Engineer: Which surface does the binder cover on this target, the ribonuclease P protein component from Candidatus Woesebacteria?

Target: MFARKFSIPRKEFTPIKKEGKLVQNNSFGALIRKREMLGNPRFSVVISNKVMKLSTHRNRIRRSFRDTLRRNWKKVDDGLDMIFLVKPGIEKLPVSEIMKEIEVFIDEKAYQKTSTKS

Starting binder: MENIIYSPETIKIFKILLEIAKKLIKIVEKLIKEEVEKEEKEEVKEEDSKFDDYIVILMMLRSMRNELEEKLANN

Co-folded model of the target and the binder:
């Protein structure tokens, strides 16, 4: 899905599932946590076979996330881990709309609001 | 900015549905916690975990709750 340095290791999924905060829009949600060690943001996209049985739909959606995140990862704060979880119905949207929703999500939700600031 | 005005009977139905959604959210949150505990105890493999299914259900329930709250706030 993503280059290794931008992917979340499978061993770290359980802490993110337990500690992460769920933020959502109409088409997907994301479990977001700030890790203790800084570094580039890391991503994972989860699409259940039960949610989306056709592999062509799942692959199209995974590519939409990959391409949008590749273009926009610098907007995401250092040290964030984000597991995206796809809702049923996203497959009905054209790729351009899926990518726009991801961009809006990054612009609005993909930074640590409570830890910024003076 | 077009607000729909609902009948009193419809408002009653929305209030009932909202309470049901809130209860279901609590149940699903409990199921998520239990599923995470099973993964930590290795009673289920991550690939067989129901976690992703429960999260999708939770996201849908939260969307329904938010929509109902918005409809009730506009009346």
């Amino acid at each position: 899905m993503f280059a290794r340095k931008f992917s979340i290791p499978r061993k770290e999924f359980t802490p993110i599932k337990k500690e992460g905060k769920l933020v959502q829009n109409n088409s997907f949600g994301a479990l977001i946590r700030k890790r203790e060690m800084l570094g580039n943001p890391r991503f994972s996209v989860v699409i259940s076979n039960k949610v989306m049985k056709l592999s062509t739909h799942r692959n199209r959606i995974r590519r939409s996330f990959r391409d949008t995140l590749r273009r926009n990862w610098k907007k995401v704060d250092d040290g964030l881990d984000m597991i995206f979880l796809v809702k049923p119905g996203i497959e009905k949207l054209p790729v351009s709309e899926i990518m726009k929703e991801i961009e809006v999500f990054i612009d609005e939700k993909a930074y640590q609001k409570t830890s910024t600031k003076s | 900015m077009e607000n729909i005005i609902y009948s009193p009977e419809t408002i009653k139905i929305f209030k009932i549905l909202l309470e049901i959604a809130k209860k279901l959210i609590k149940i699903v949150e409990k199921l998520i916690k239990e599923e995470v505990e099973k993964e930590e105890k290795e009673e289920v493999k991550e690939e067989d975990s129901k976690f992703d299914d429960y999260i999708v259900i939770l996201m849908m329930l939260r969307s329904m709750r938010n929509e109902l709250e918005e409809k009730l706030a506009n009346n």

Analyst: It covers a strand surface bearing Leu22, Gln24, Leu31 and Leu85, flanked by a basic helix with Lys17 and Lys18 and loops with Lys50, Lys87 and Pro88. The binder's second helix lies across the strands, while its first helix and connecting loop meet the basic helix. All structures and binding effects here are computed predictions, not laboratory measurements.

Engineer: Each round modifies the parent, the best binder so far. What does L58M do?

Analyst: It is predicted to be damaging. Leu58, in the second helix, rests against the target's Leu22, and with methionine no reliable binding pose emerges. A more flexible chain may fit less well, but that is conjecture.

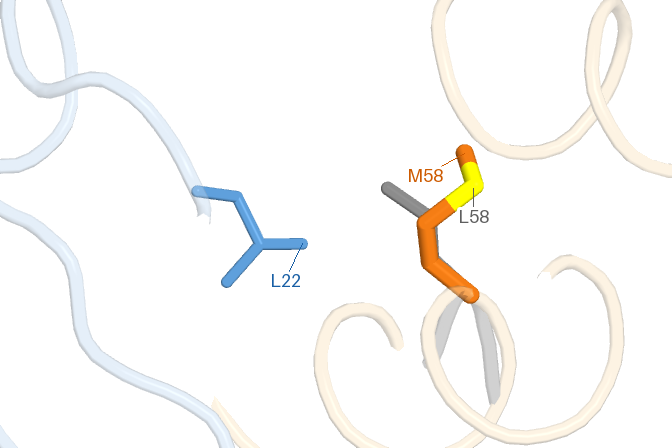
L58M near target Leu22, overlaid on the parent's pose, with the old side chain gray, the new one orange and target residues blue. The close-ups each come from a single predicted structure, whose polar contacts are dashed; the text counts only contacts that most of the models share.

Engineer: And S63Y, further along that helix?

Analyst: Expect a weaker binder. Ser63 hydrogen-bonds to the target's Lys87, whereas the tyrosine variant has no dependable placement. The ring may be too bulky for a spot that suits a small hydroxyl.

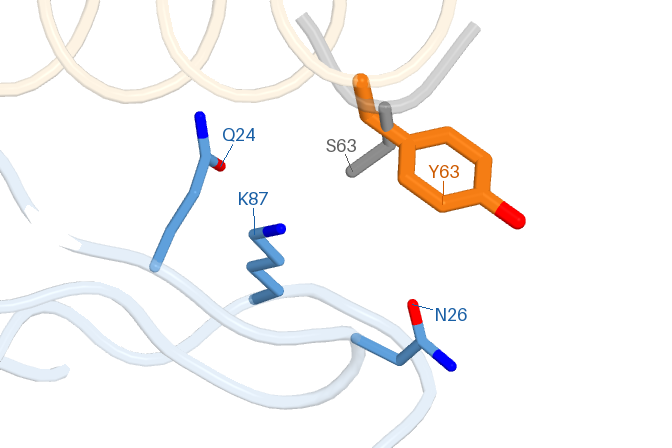
S63Y with target Gln24, Asn26 and Lys87.

Engineer: What about E46N, F51Y and M59S together?

Analyst: The combination is predicted to be damaging. In the parent, the loop residue Glu46 pairs with target Arg10, Phe51 lies against Lys17 and Leu31, and Met59 reaches Leu22, Gln24, Gly29, Leu85 and Lys87. The variant's pose is uncertain, and no single replacement can be blamed.

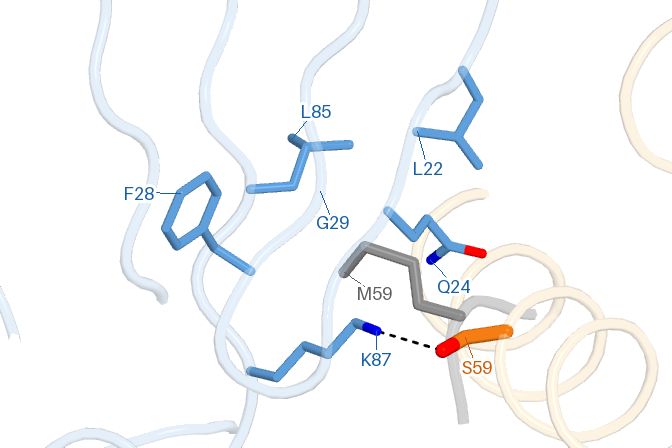
M59S with target Leu22, Gln24, Leu85 and Lys87.

Engineer: How do E40L, V56G and M59A fare?

Analyst: Weaker binding is expected, with no convincing pose. Leucine cannot keep Glu40's salt bridge to target Lys18, glycine removes Val56's packing against Val51 and Pro88, and alanine shortens Met59. Any of these could contribute.

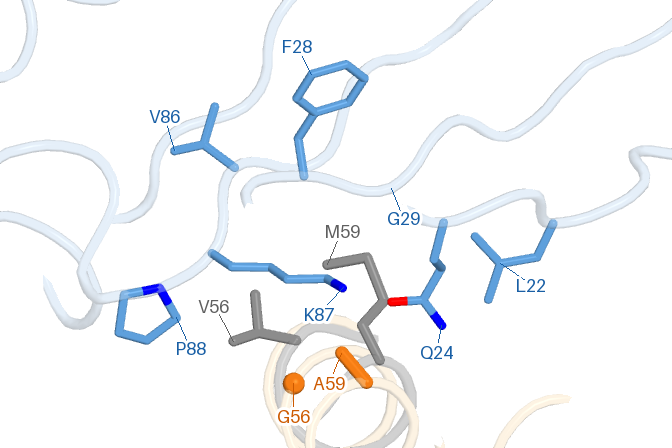
M59A and V56G with target Leu22, Gln24, Lys87 and Pro88.

Engineer: And M59R alone?

Analyst: It is predicted to be severely damaging. Methionine's broad contact gives way to an unresolved pose. Arginine probably brings positive charge into a partly hydrophobic site beside the target's Lys87.

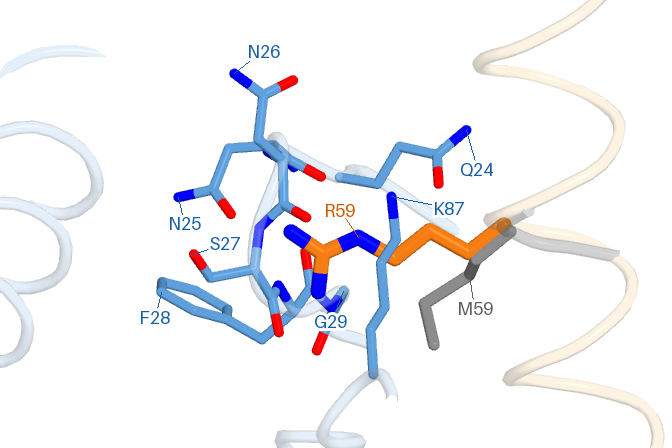
M59R overlaid on the parent's pose, with target Gln24, Phe28 and Lys87.

Engineer: What happens with E46Q, F51D and V56K?

Analyst: They are predicted to be tolerated. Gln46 trades the salt bridge with target Arg10 for hydrogen bonds to Thr14 and Lys17. Asp51 gives up Leu31 but pairs with Lys17, and Lys56 leaves Pro88, keeps Val51 and hydrogen-bonds to Ser48. New polar contacts may offset lost packing. The parent stays.

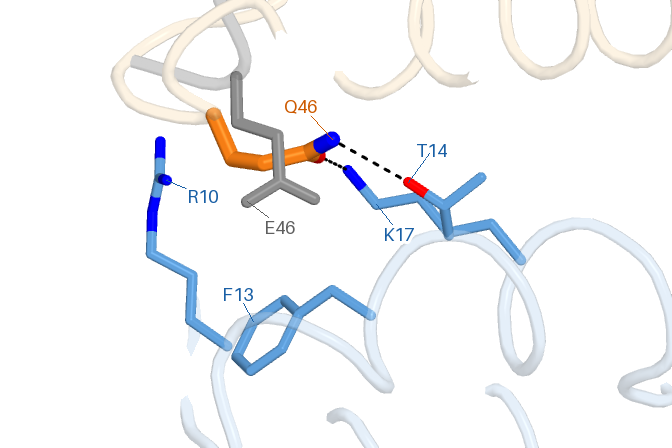
E46Q with target Arg10, Phe13, Thr14 and Lys17.

Engineer: What of M59H?

Analyst: This is expected to be a weaker binder, with no trustworthy pose. A rigid, polar ring probably cannot follow the target surface between Leu22 and Lys87 as methionine does.

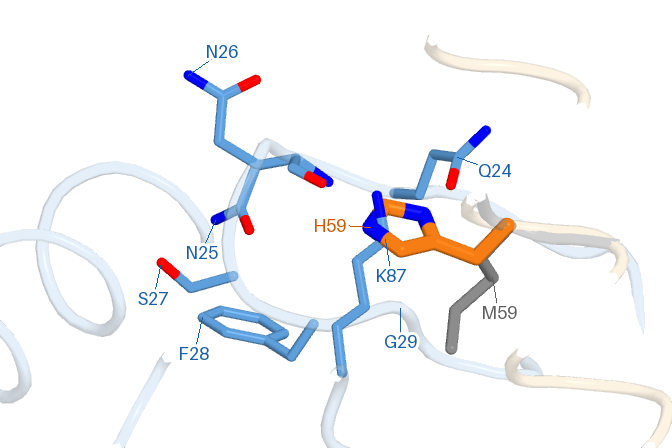
M59H overlaid on the parent's pose, with target Gln24, Phe28 and Lys87.

Engineer: And I55V, in the second helix?

Analyst: It is predicted to be highly advantageous, and becomes the parent. Ile55 touches target Leu85, while the smaller valine touches both Leu85 and Leu22. In the first helix, Val36 gains contact with Lys18, Glu39 hydrogen-bonds to Thr14, and Glu40 shifts its packing from Thr14 to Lys18. Trimming a methylene plausibly lets the whole binder seat better.

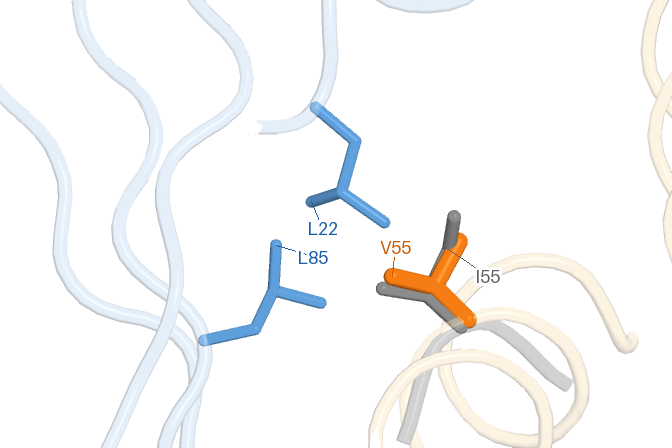
I55V with target Leu22 and Leu85.

Engineer: What does F51Y do on that parent?

Analyst: Binding is expected to be about the same, so it is not kept. Tyrosine retains phenylalanine's contacts with target Lys17 and Leu31, and its hydroxyl finds no evident partner.

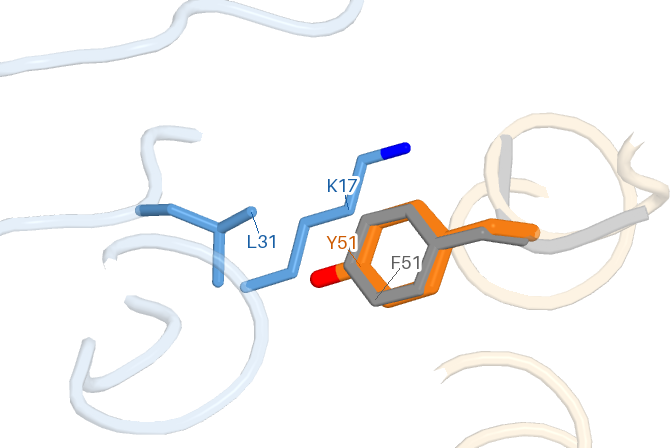
F51Y with target Lys17 and Leu31.

Engineer: How about E40D, E46R and M59L?

Analyst: The set is predicted to be tolerated, but is not adopted. Asp40 preserves the salt bridge to target Lys18. Arg46 loses this parent's pairing with Lys17 and approaches the like-charged Arg10, but leans on Phe13. Leu59 keeps most of methionine's contacts, exchanging Leu85 for Gly29, which suggests another aliphatic chain can serve.

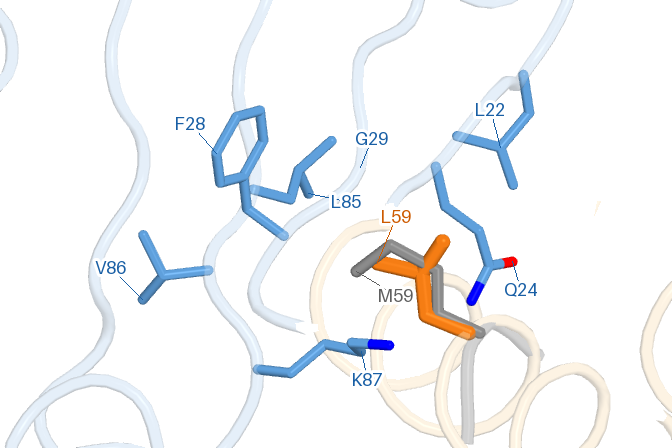
M59L with target Leu22, Gln24, Gly29, Leu85 and Lys87.

Engineer: And E39L, E46D and V56T?

Analyst: No real change in binding is predicted, and the parent stands. Leu39 only grazes target Thr14 and Lys17, where glutamate makes polar bonds. Asp46 still pairs with Lys17, and the binder's Asp52 joins it, perhaps compensating. Thr56 keeps Pro88 but loses Val51.

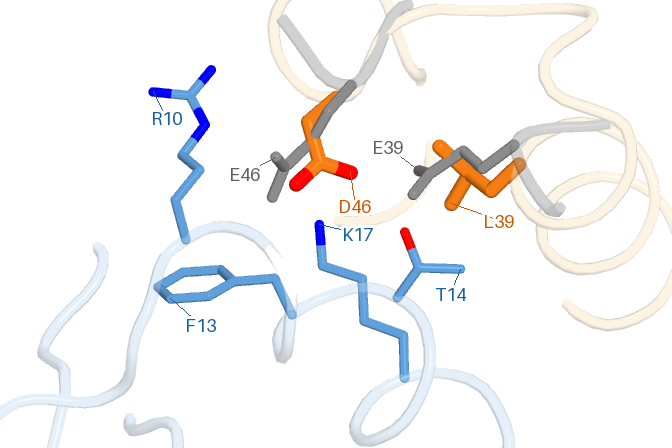
E46D and E39L with target Arg10, Phe13, Thr14 and Lys17.

Engineer: What comes of E39D, F51L and R62F?

Analyst: A weaker binder is expected. Asp39 touches target Thr14 but loses glutamate's hydrogen bond and its salt bridge to Lys17, and Leu51 no longer reaches Leu31. In the second helix, Phe62 contacts Leu22 instead of Gln24. The individual costs cannot be separated.

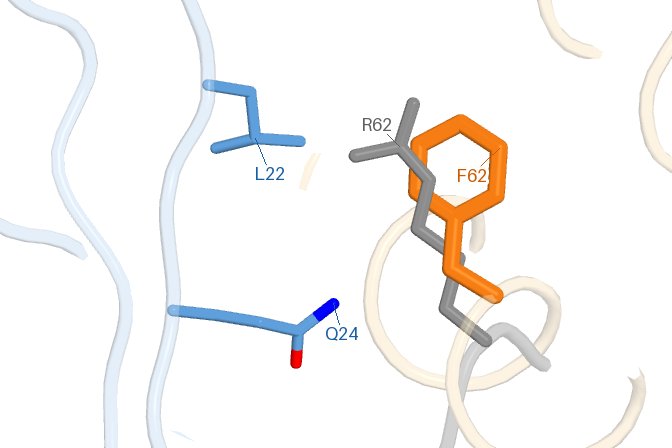
R62F with target Leu22 and Gln24.

Engineer: What about E39L, D53H and V55F?

Analyst: Together they are predicted to be damaging. Leu39 again forfeits its polar bonds, and His53 loses aspartate's faint contact with target Ser48 and Lys50. Phe55 adds Leu31 to Leu22 and Leu85, so more contact need not help. Since E39L appears earlier in a tolerated set, ring bulk at 55 or lost charge at 53 seems likelier to matter.

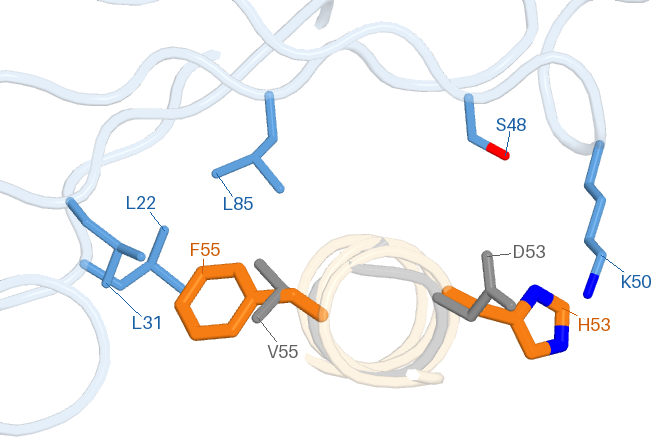
V55F and D53H with target Leu22, Leu31, Ser48, Lys50 and Leu85.

Engineer: And E40Q, D53P and M59F?

Analyst: A much weaker binder is expected, with no credible pose. Gln40 lacks the charge that pairs with target Lys18, proline may distort the second helix, and phenylalanine may crowd methionine's site. None is tested alone.

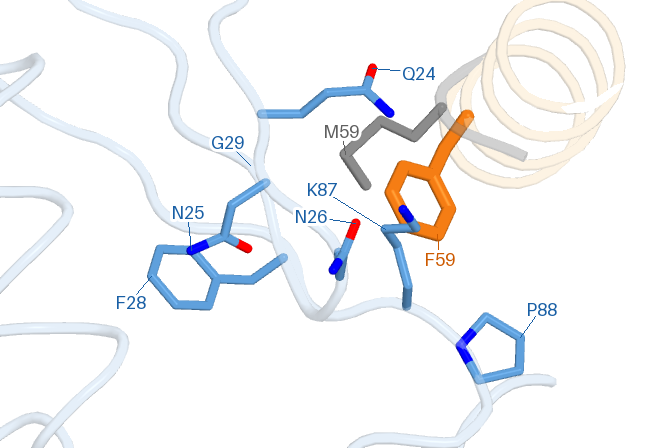
M59F overlaid on the parent's pose, with target Gln24, Lys87 and Pro88.

Engineer: How do K30G, R62Q and N66D fare?

Analyst: They are predicted to be advantageous, and all carry forward. Gln62 hydrogen-bonds to target Gln24, which arginine only rests against. Positions 30 and 66 make no lasting target contact before or after. Elsewhere, Glu46 gains Phe13 and Leu58 leaves Leu22. The new bond could help, as could a more negative binder facing a basic surface, but the credit cannot be divided.

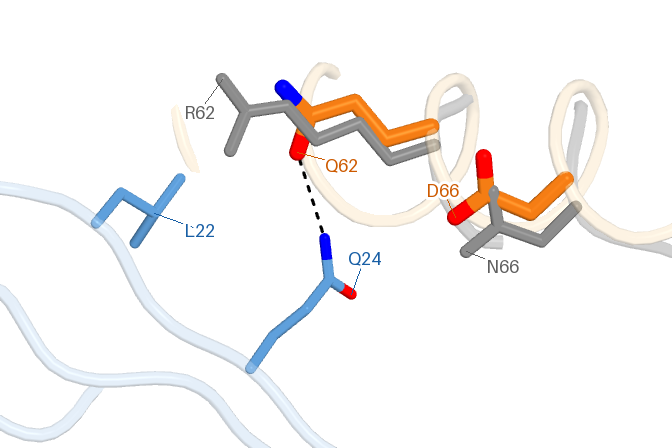
R62Q and N66D with target Leu22 and Gln24.

Engineer: What does I32V do?

Analyst: It is predicted to be tolerated, and is not retained. Neither side chain at this first-helix position holds a target contact. Glu39 and Glu46 lose some packing, apparently at no cost.

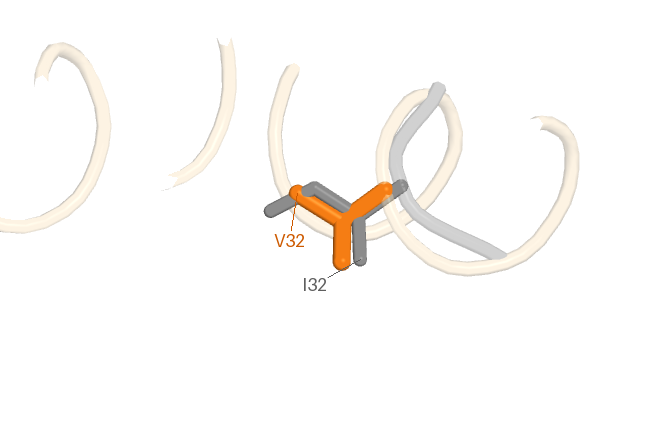
I32V, with no target residue close enough to draw.

Engineer: And M1P?

Analyst: Binding is expected to stay level, so the parent remains. Neither methionine nor proline engages the target from the binder's tip, which probably explains the indifference.

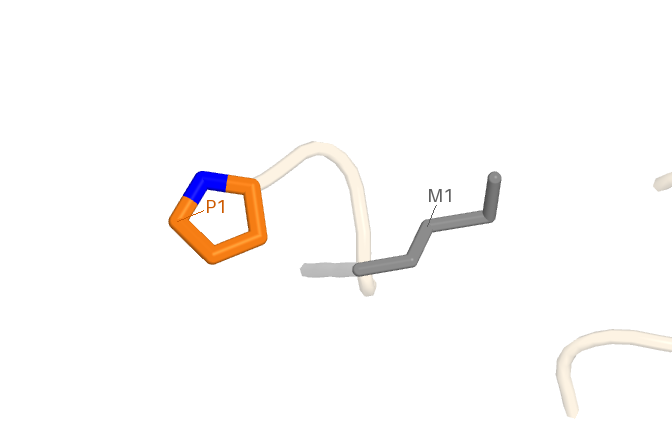
M1P, with the parent overlaid on the new pose and no target residue close enough to draw.

Engineer: Which design is best overall?

Analyst: The one carrying K30G, I55V, R62Q and N66D. It is expected to be a far stronger binder than the start, and its interface is confidently modelled.

Final binder: MENIIYSPETIKIFKILLEIAKKLIKIVEGLIKEEVEKEEKEEVKEEDSKFDDYVVILMMLQSMRDELEEKLANN

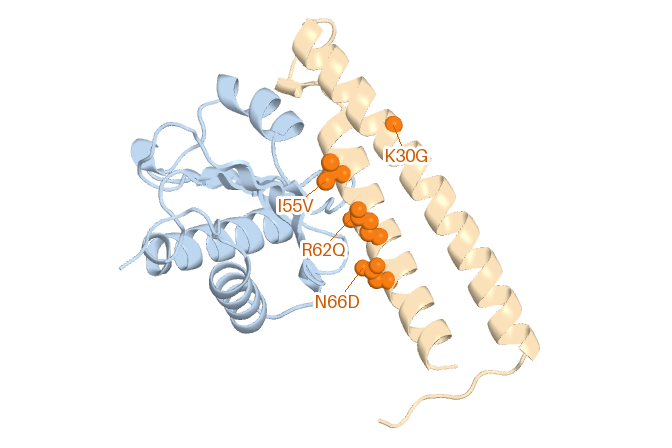
The final complex, with the target pale blue, the binder pale orange and side chains that differ from the start as orange spheres.

Engineer: So what does this target want from a binder?

Analyst: The predictions favor a compact hydrophobic core over the target's Leu22 and Leu85: valine at binder position 55, and methionine, or possibly leucine, at 59. Phenylalanine or tyrosine at 51 covers Lys17 and Leu31. Leucine fares better than methionine at 58, though its contact is absent from the final design.

Around that core, they favor Gln62 and Ser63 hydrogen-bonding to the target's Gln24 and Lys87, and acids at 39, 40, 46 and 53 facing Lys17, Lys18 and Lys50. Positions 39, 46 and 56 accept varied side chains in combination.

They disfavor arginine or histidine at 59 and tyrosine at 63. Less certainly, because the evidence comes from grouped replacements, they argue against tiny side chains at 59, phenylalanine at 55 or 59, and proline at 53.